The target is ribosomal protein YlxQ from unclassified Candidatus Cloacimonadota.

Target sequence: MGSEEKYSHIINLMQFARKAGKMVSGTDACLRDLRNNNLKLIIIAEDTSLKTVKRITDARNILESAVPIIRWGTQKELSSALGLPISGIFGIKDGQFAAKVLEYYSN

Starting nanobody, numbered sequentially along the chain: QVQLAESGGGLVQPGGSLRLSCSASGGTSGINGMGWYRQAPGKQRELVASILLVEPTLTNYADSVKGRFTISRDNVEKRVYLEMNNLKPEDTAVYYCNAWSYKKDYWGQGTQVTVSS

Here is the predicted structure of the unmutated complex.
Amino acid sequence: MGSEEKYSHIINLMQFARKAGKMVSGTDACLRDLRNNNLKLIIIAEDTSLKTVKRITDARNILESAVPIIRWGTQKELSSALGLPISGIFGIKDGQFAAKVLEYYSN
Amino acid sequence: QVQLAESGGGLVQPGGSLRLSCSASGGTSGINGMGWYRQAPGKQRELVASILLVEPTLTNYADSVKGRFTISRDNVEKRVYLEMNNLKPEDTAVYYCNAWSYKKDYWGQGTQVTVSS
């Protein structure tokens, strides 16, 4: 599977997760849902600031959460694809969607 | 512009079945998915079922309809169906077809489903 096809599949999954009400965006929203055990995957854009990344990773470590984190895409690409304000942090709330994203990310 | 046409609504007794159809026409080449929402009087519009029409194909259902409703697609045309079985009075609502592209949503005018004795 080519890298452009992989990119397209992950974008389509993220758009579908948003439409299905299975996604949150933004650092504060993702931290809230992480604390409430509502997340199955965290996607951090590759151009997200180290300070923001550290907020997420520190919170996961303190909570001893097993929620996977991937570094993928850019803030502009992801936010534009989702029709959302610029953000570098996205959370997937559903295991089926998360598993599919991880499948394409790893391949 | 994309236009959506719903059909198949009506009056049915509890436990009955209905099949809704929605066809998309116009500039449909950018449509990535389609789905069904519903709105009962005095309530917010809620997602019922949706289907991703591009790879990777995937369906999603509201918890309240899992096991009773099935969304499906026509492989040739931009058309989706909602088969509704074991209908309950709580399913009474106007059902709206939705289609979405990269940045835009399209909505049908709605079709009434009434589940009553």

All structures and changes in binding described here are computed predictions, not measurements.

In the first candidate, changing K to R at position 103 renders the binder no more or less sticky toward the target, according to the prediction. The parent's K103, in CDR3, lies against target S80 and hydrogen bonds to it, whereas arginine only grazes that serine. The lysine's bond therefore seems to contribute little. The starting design remains the parent.

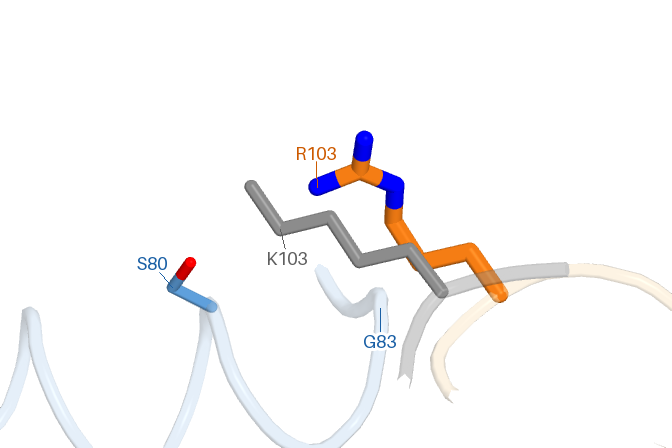
K to R at position 103 is shown near target S80 and G83, with the old side chain gray, the new one orange and target residues blue. Throughout, dashed lines are the polar contacts of just the one model drawn; the text goes by what most predictions agree on, which may be fewer bonds.

What is modeled next is L to I at position 58, and it appears to impair binding severely. L58, in CDR2, rests against target F16, Q96 and F97, but with isoleucine no reliable binding pose emerges. The two residues are equally large and similarly hydrophobic, which points to shape: isoleucine branches next to the backbone and may fit poorly against the aromatic rings. The change is discarded.

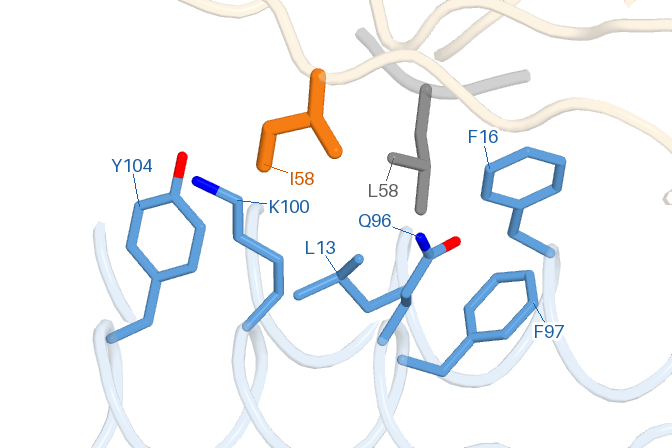
L to I at position 58 is shown with target L13, F16, Q96, F97, K100 and Y104.

With N to Y at position 32 in place, the binder is predicted to underperform the parent by a wide margin. N32, in CDR1, only brushes target N12 and Q15, and the tyrosine variant cannot be placed on the target with confidence. So little contact is at stake that the added ring is the likelier cause, perhaps through crowding. N32 stays.

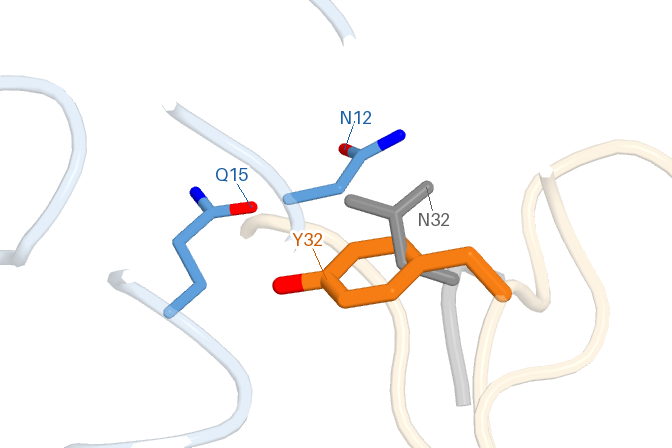
N to Y at position 32 is shown with target N12 and Q15.

The variant with W to Y at position 100 outperforms the parent in predicted binding. In CDR3, W100 lies against target F16 and K19, while the smaller tyrosine keeps only the K19 contact. Hydrogen bonds from binder N98 to target K19 and from binder K103 to target S80 also disappear. These losses do not explain the gain, although a single ring may be easier to accommodate here. This candidate becomes the parent.

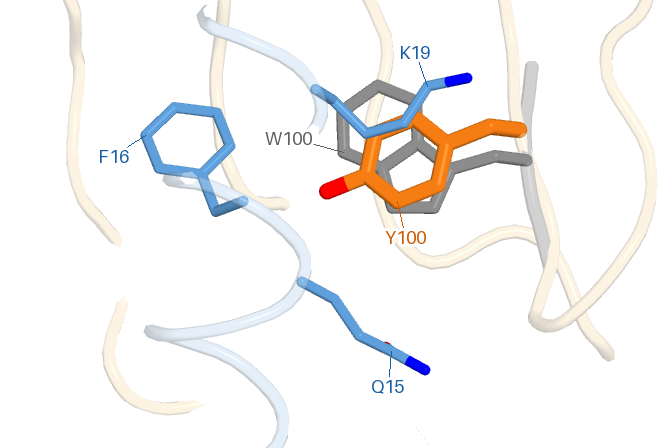
W to Y at position 100 is shown with target Q15, F16 and K19.

Our model suggests that N to V at position 32 has little effect on recognition of the target. The parent's asparagine makes only glancing contact with target Q15, and valine has no consistent partner on the target. Together with the tyrosine result, this suggests that the position can do without a polar group as long as its side chain stays compact. The parent is retained.

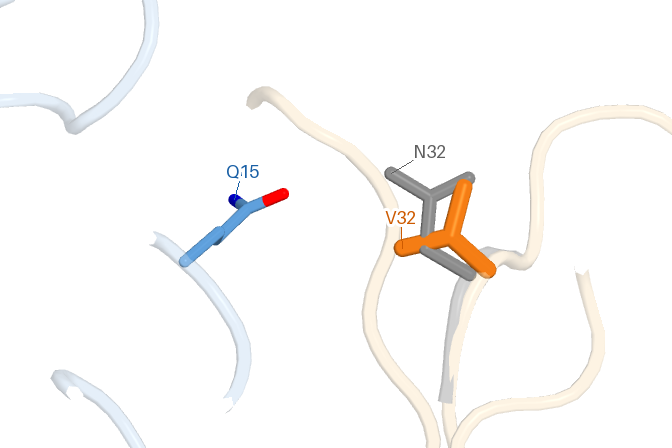
N to V at position 32 is shown with target Q15.

Predicted binding after changing T to G at position 59 is far worse than that of the parent. T59, in CDR2, hydrogen bonds to target Q96 through its backbone, and the glycine variant has no dependable pose. Glycine could in principle form the same bond, so the loss may instead reflect a more flexible backbone that no longer holds this segment, including the neighboring L58, in place. T59 is kept.

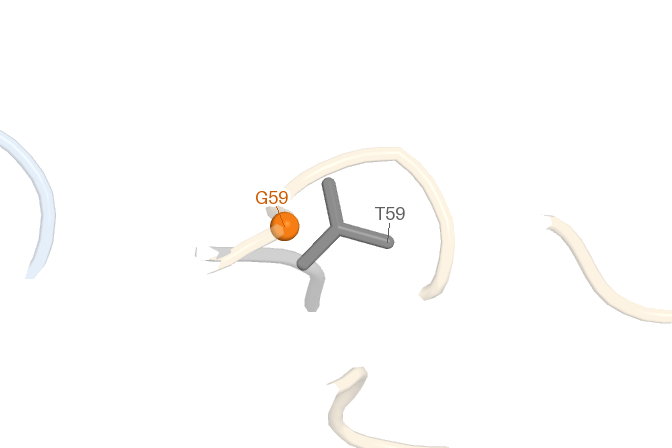
T to G at position 59 is shown, with no target residue close enough to be drawn.

In the next candidate, S to Y at position 50 is expected to render the binder much less sticky toward the target. The small S50 of CDR2 sits against target F16, and with tyrosine the predicted arrangement of the complex becomes uncertain. Although aromatic rings often pair well, a spot that serine already fills probably has no room for one. The change is dropped.

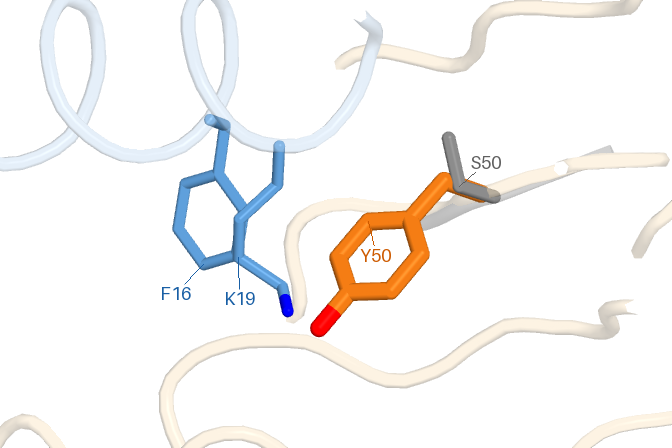
S to Y at position 50 is shown with target F16 and K19.

The model next considers S to R at position 50, which also appears to impair binding greatly. The serine's contact with target F16 gives way to a complex with no trustworthy pose. Arginine brings a positive charge into the neighborhood of target K19, but the property it shares with tyrosine is size, so crowding is the simplest reading of both results. Serine remains.

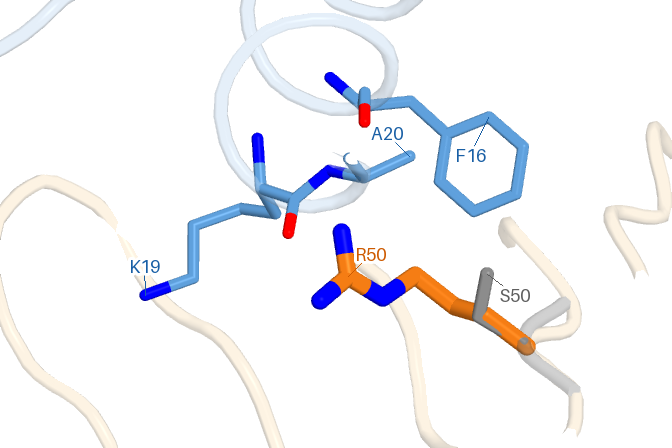
S to R at position 50 is shown with target F16, K19 and A20, the variant laid onto the parent's pose.

With L to N at position 58, the binder appears in the model to fall far short of the parent. Leucine's contacts with target F16, Q96 and F97 are replaced by no well-defined interface. Asparagine branches at the same point as leucine, but its polar amide is presumably a poor partner for the phenylalanines and costly to remove from water. The parent is unchanged.

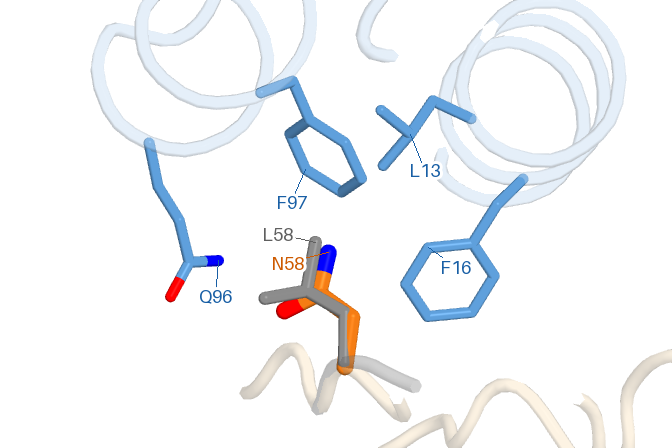
L to N at position 58 is shown with target L13, F16, Q96 and F97, the variant laid onto the parent's pose.

The variant with L to P at position 58 greatly underperforms the parent in computed binding. Where leucine reaches target F16, Q96 and F97, proline yields no convincing pose. Its ring is nonpolar but short, and it constrains the backbone just before binder T59, so it may both leave the patch uncovered and distort the segment. It is not carried forward.

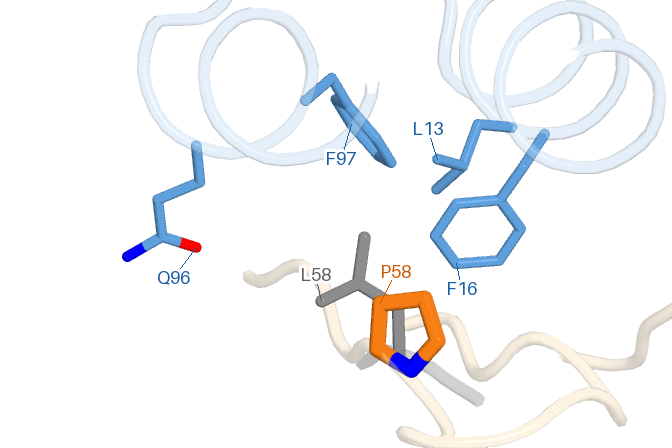
L to P at position 58 is shown with target L13, F16, Q96 and F97.

Our model suggests that L to F at position 52 strongly hinders recognition of the target. L52, in CDR2, nestles against target N12 and F16, which lie about one turn apart on a helix. The phenylalanine variant has no reliable placement. Since hydrophobic character is preserved, the larger, rigid ring probably fits this surface poorly. L52 is retained.

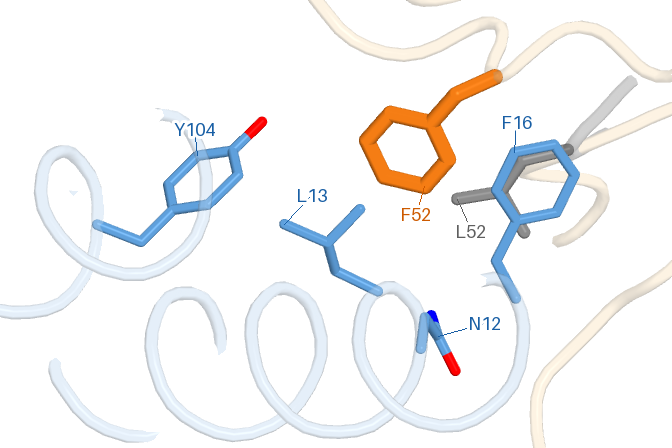
L to F at position 52 is shown with target N12, L13, F16 and Y104.

Predicted binding after changing Y to F at position 102 is on par with that of the parent. In the parent, this CDR3 tyrosine hydrogen bonds to both the backbone and the side chain of target S80, and rests on target A81. Phenylalanine lacks the hydroxyl and keeps only the A81 contact. The bonds seem to offer little net benefit, perhaps because water satisfies these groups equally well. The parent keeps Y102.

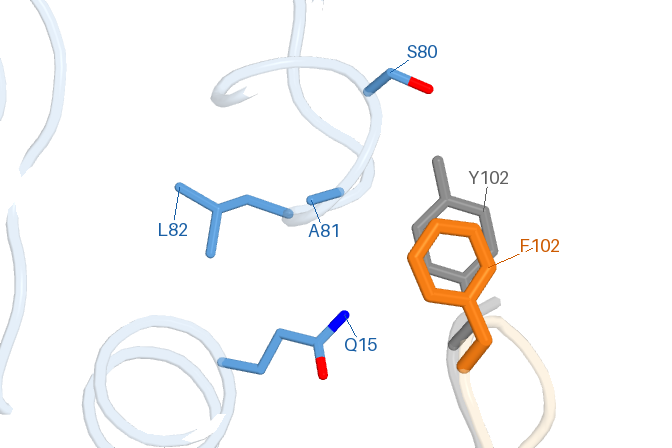
Y to F at position 102 is shown with target Q15, S80, A81 and L82.

Changing Y to V at position 100 renders the binder far less sticky toward the target in the prediction. Y100 lies along target K19, whereas valine leaves the binding pose unresolved. Both tryptophan and tyrosine support a complex, which suggests a need for a broad aromatic face against the long lysine side chain, something the short valine cannot supply. Y100 stays.

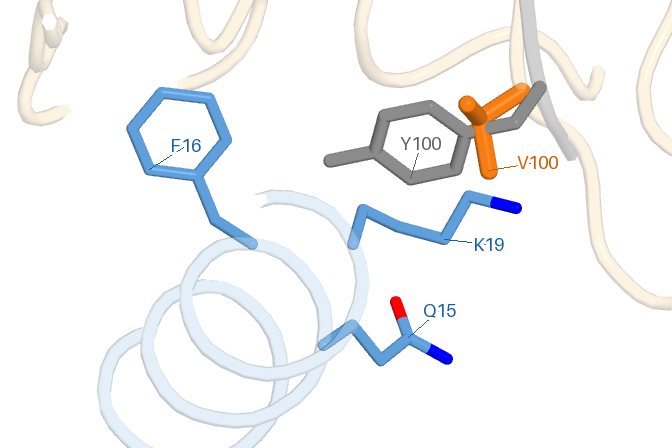
Y to V at position 100 is shown with target Q15, F16 and K19, the variant laid onto the parent's pose.

What is modeled in this case is P to Y at position 56, and it appears to weaken binding sharply. P56, in CDR2, tucks against target H9, L13 and Y104, and no credible pose is found with tyrosine. The change adds bulk and removes a backbone constraint at once, and either could upset the fit of the loop. Proline is kept.

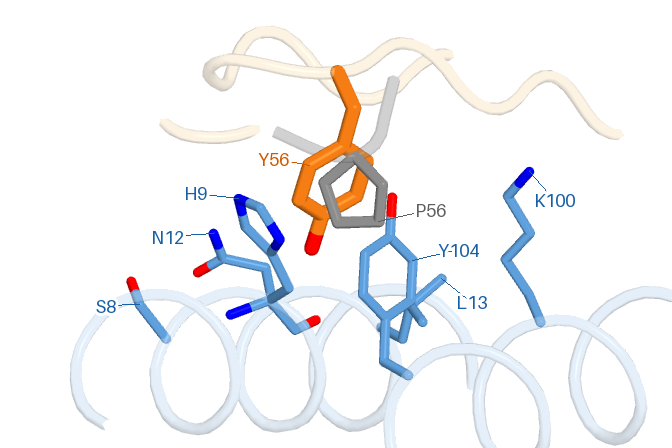
P to Y at position 56 is shown with target S8, H9, N12, L13, K100 and Y104, the variant laid onto the parent's pose.

With L to M at position 58 in place, the binder is predicted to outbind the parent by a large margin. Methionine touches the same target residues as leucine, F16, Q96 and F97, so new partners do not account for the gain. Its flexible, unbranched chain and polarizable sulfur may settle more closely against the aromatic rings. That reading also fits the poor results with isoleucine, proline and asparagine, which are respectively branched near the backbone, short and polar. This candidate becomes the parent, carrying Y100 and M58.

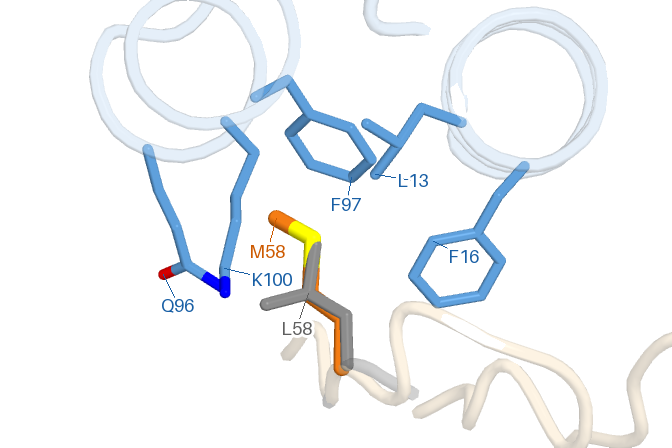
L to M at position 58 is shown with target L13, F16, Q96, F97 and K100.

The variant with E to P at position 55 outperforms the parent in modeled binding. Like the glutamate, this CDR2 proline leans on target H9 and hydrogen bonds to target N12 through its backbone. Elsewhere, binder Y100 gains contact with target F16. The negative charge is evidently dispensable, and a proline next to binder P56 may stiffen the loop in a shape suited to the target. The change is carried forward into a new parent.

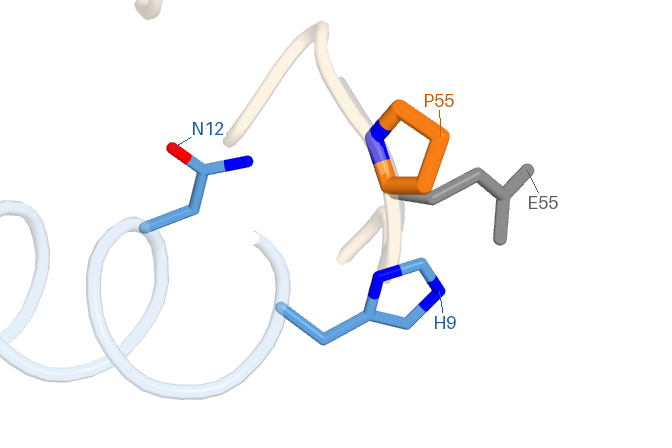
E to P at position 55 is shown with target H9 and N12.

Our model suggests that Y to L at position 102 leaves recognition of the target about the same. Leucine gives up the tyrosine's packing and hydrogen bonds with target S80 but still rests on target A81, while binder Y100 shifts its contact from target F16 to Q15. As with phenylalanine, covering A81 seems sufficient, and here even the ring proves dispensable. The parent is retained.

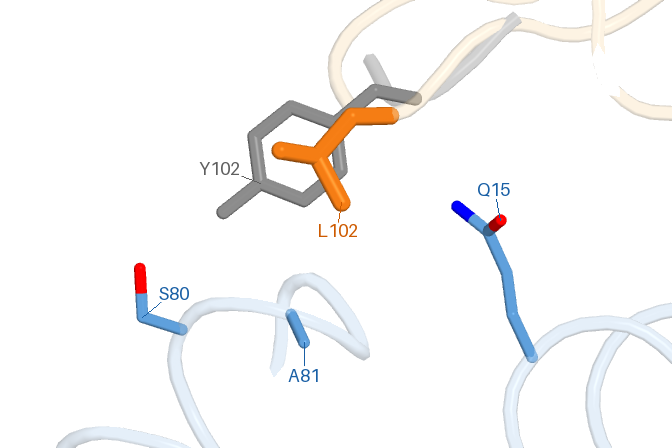
Y to L at position 102 is shown with target Q15, S80 and A81.

The best design overall combines W to Y at position 100, L to M at position 58 and E to P at position 55. Its interface is modeled with confidence, and its predicted binding is far better than that of the starting design.

Final sequence: QVQLAESGGGLVQPGGSLRLSCSASGGTSGINGMGWYRQAPGKQRELVASILLVPPTMTNYADSVKGRFTISRDNVEKRVYLEMNNLKPEDTAVYYCNAYSYKKDYWGQGTQVTVSS

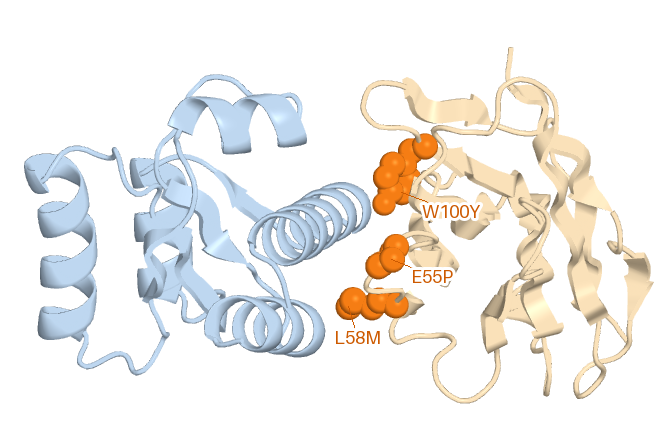
The whole final complex is shown with the target pale blue, the binder pale orange and the side chains that differ from the start as orange spheres.

The predictions favor a binder that fits closely around target F16 and its helical neighbors, chiefly through CDR2. They prefer a flexible hydrophobic methionine at binder position 58 against target F16 and F97, a small residue such as serine at 50, leucine at 52, and prolines at 55 and 56 near target H9. Threonine at 59 is favored over glycine, possibly for steadying the backbone that bonds to target Q96. In CDR3, they favor an aromatic residue at 100, tyrosine over tryptophan, against target K19. That lysine also forms a hydrogen bond with binder N98 and a salt bridge with binder D105 in the final model, though neither position was varied.

The hydrogen bonds to target S80 appear to matter less: binder position 102 accepts tyrosine, phenylalanine or leucine, and 103 accepts lysine or arginine. The predictions argue against added bulk at binder positions 32, 50, 52 and 56, glycine at 59, valine at 100, and a polar, short or β-branched side chain at 58.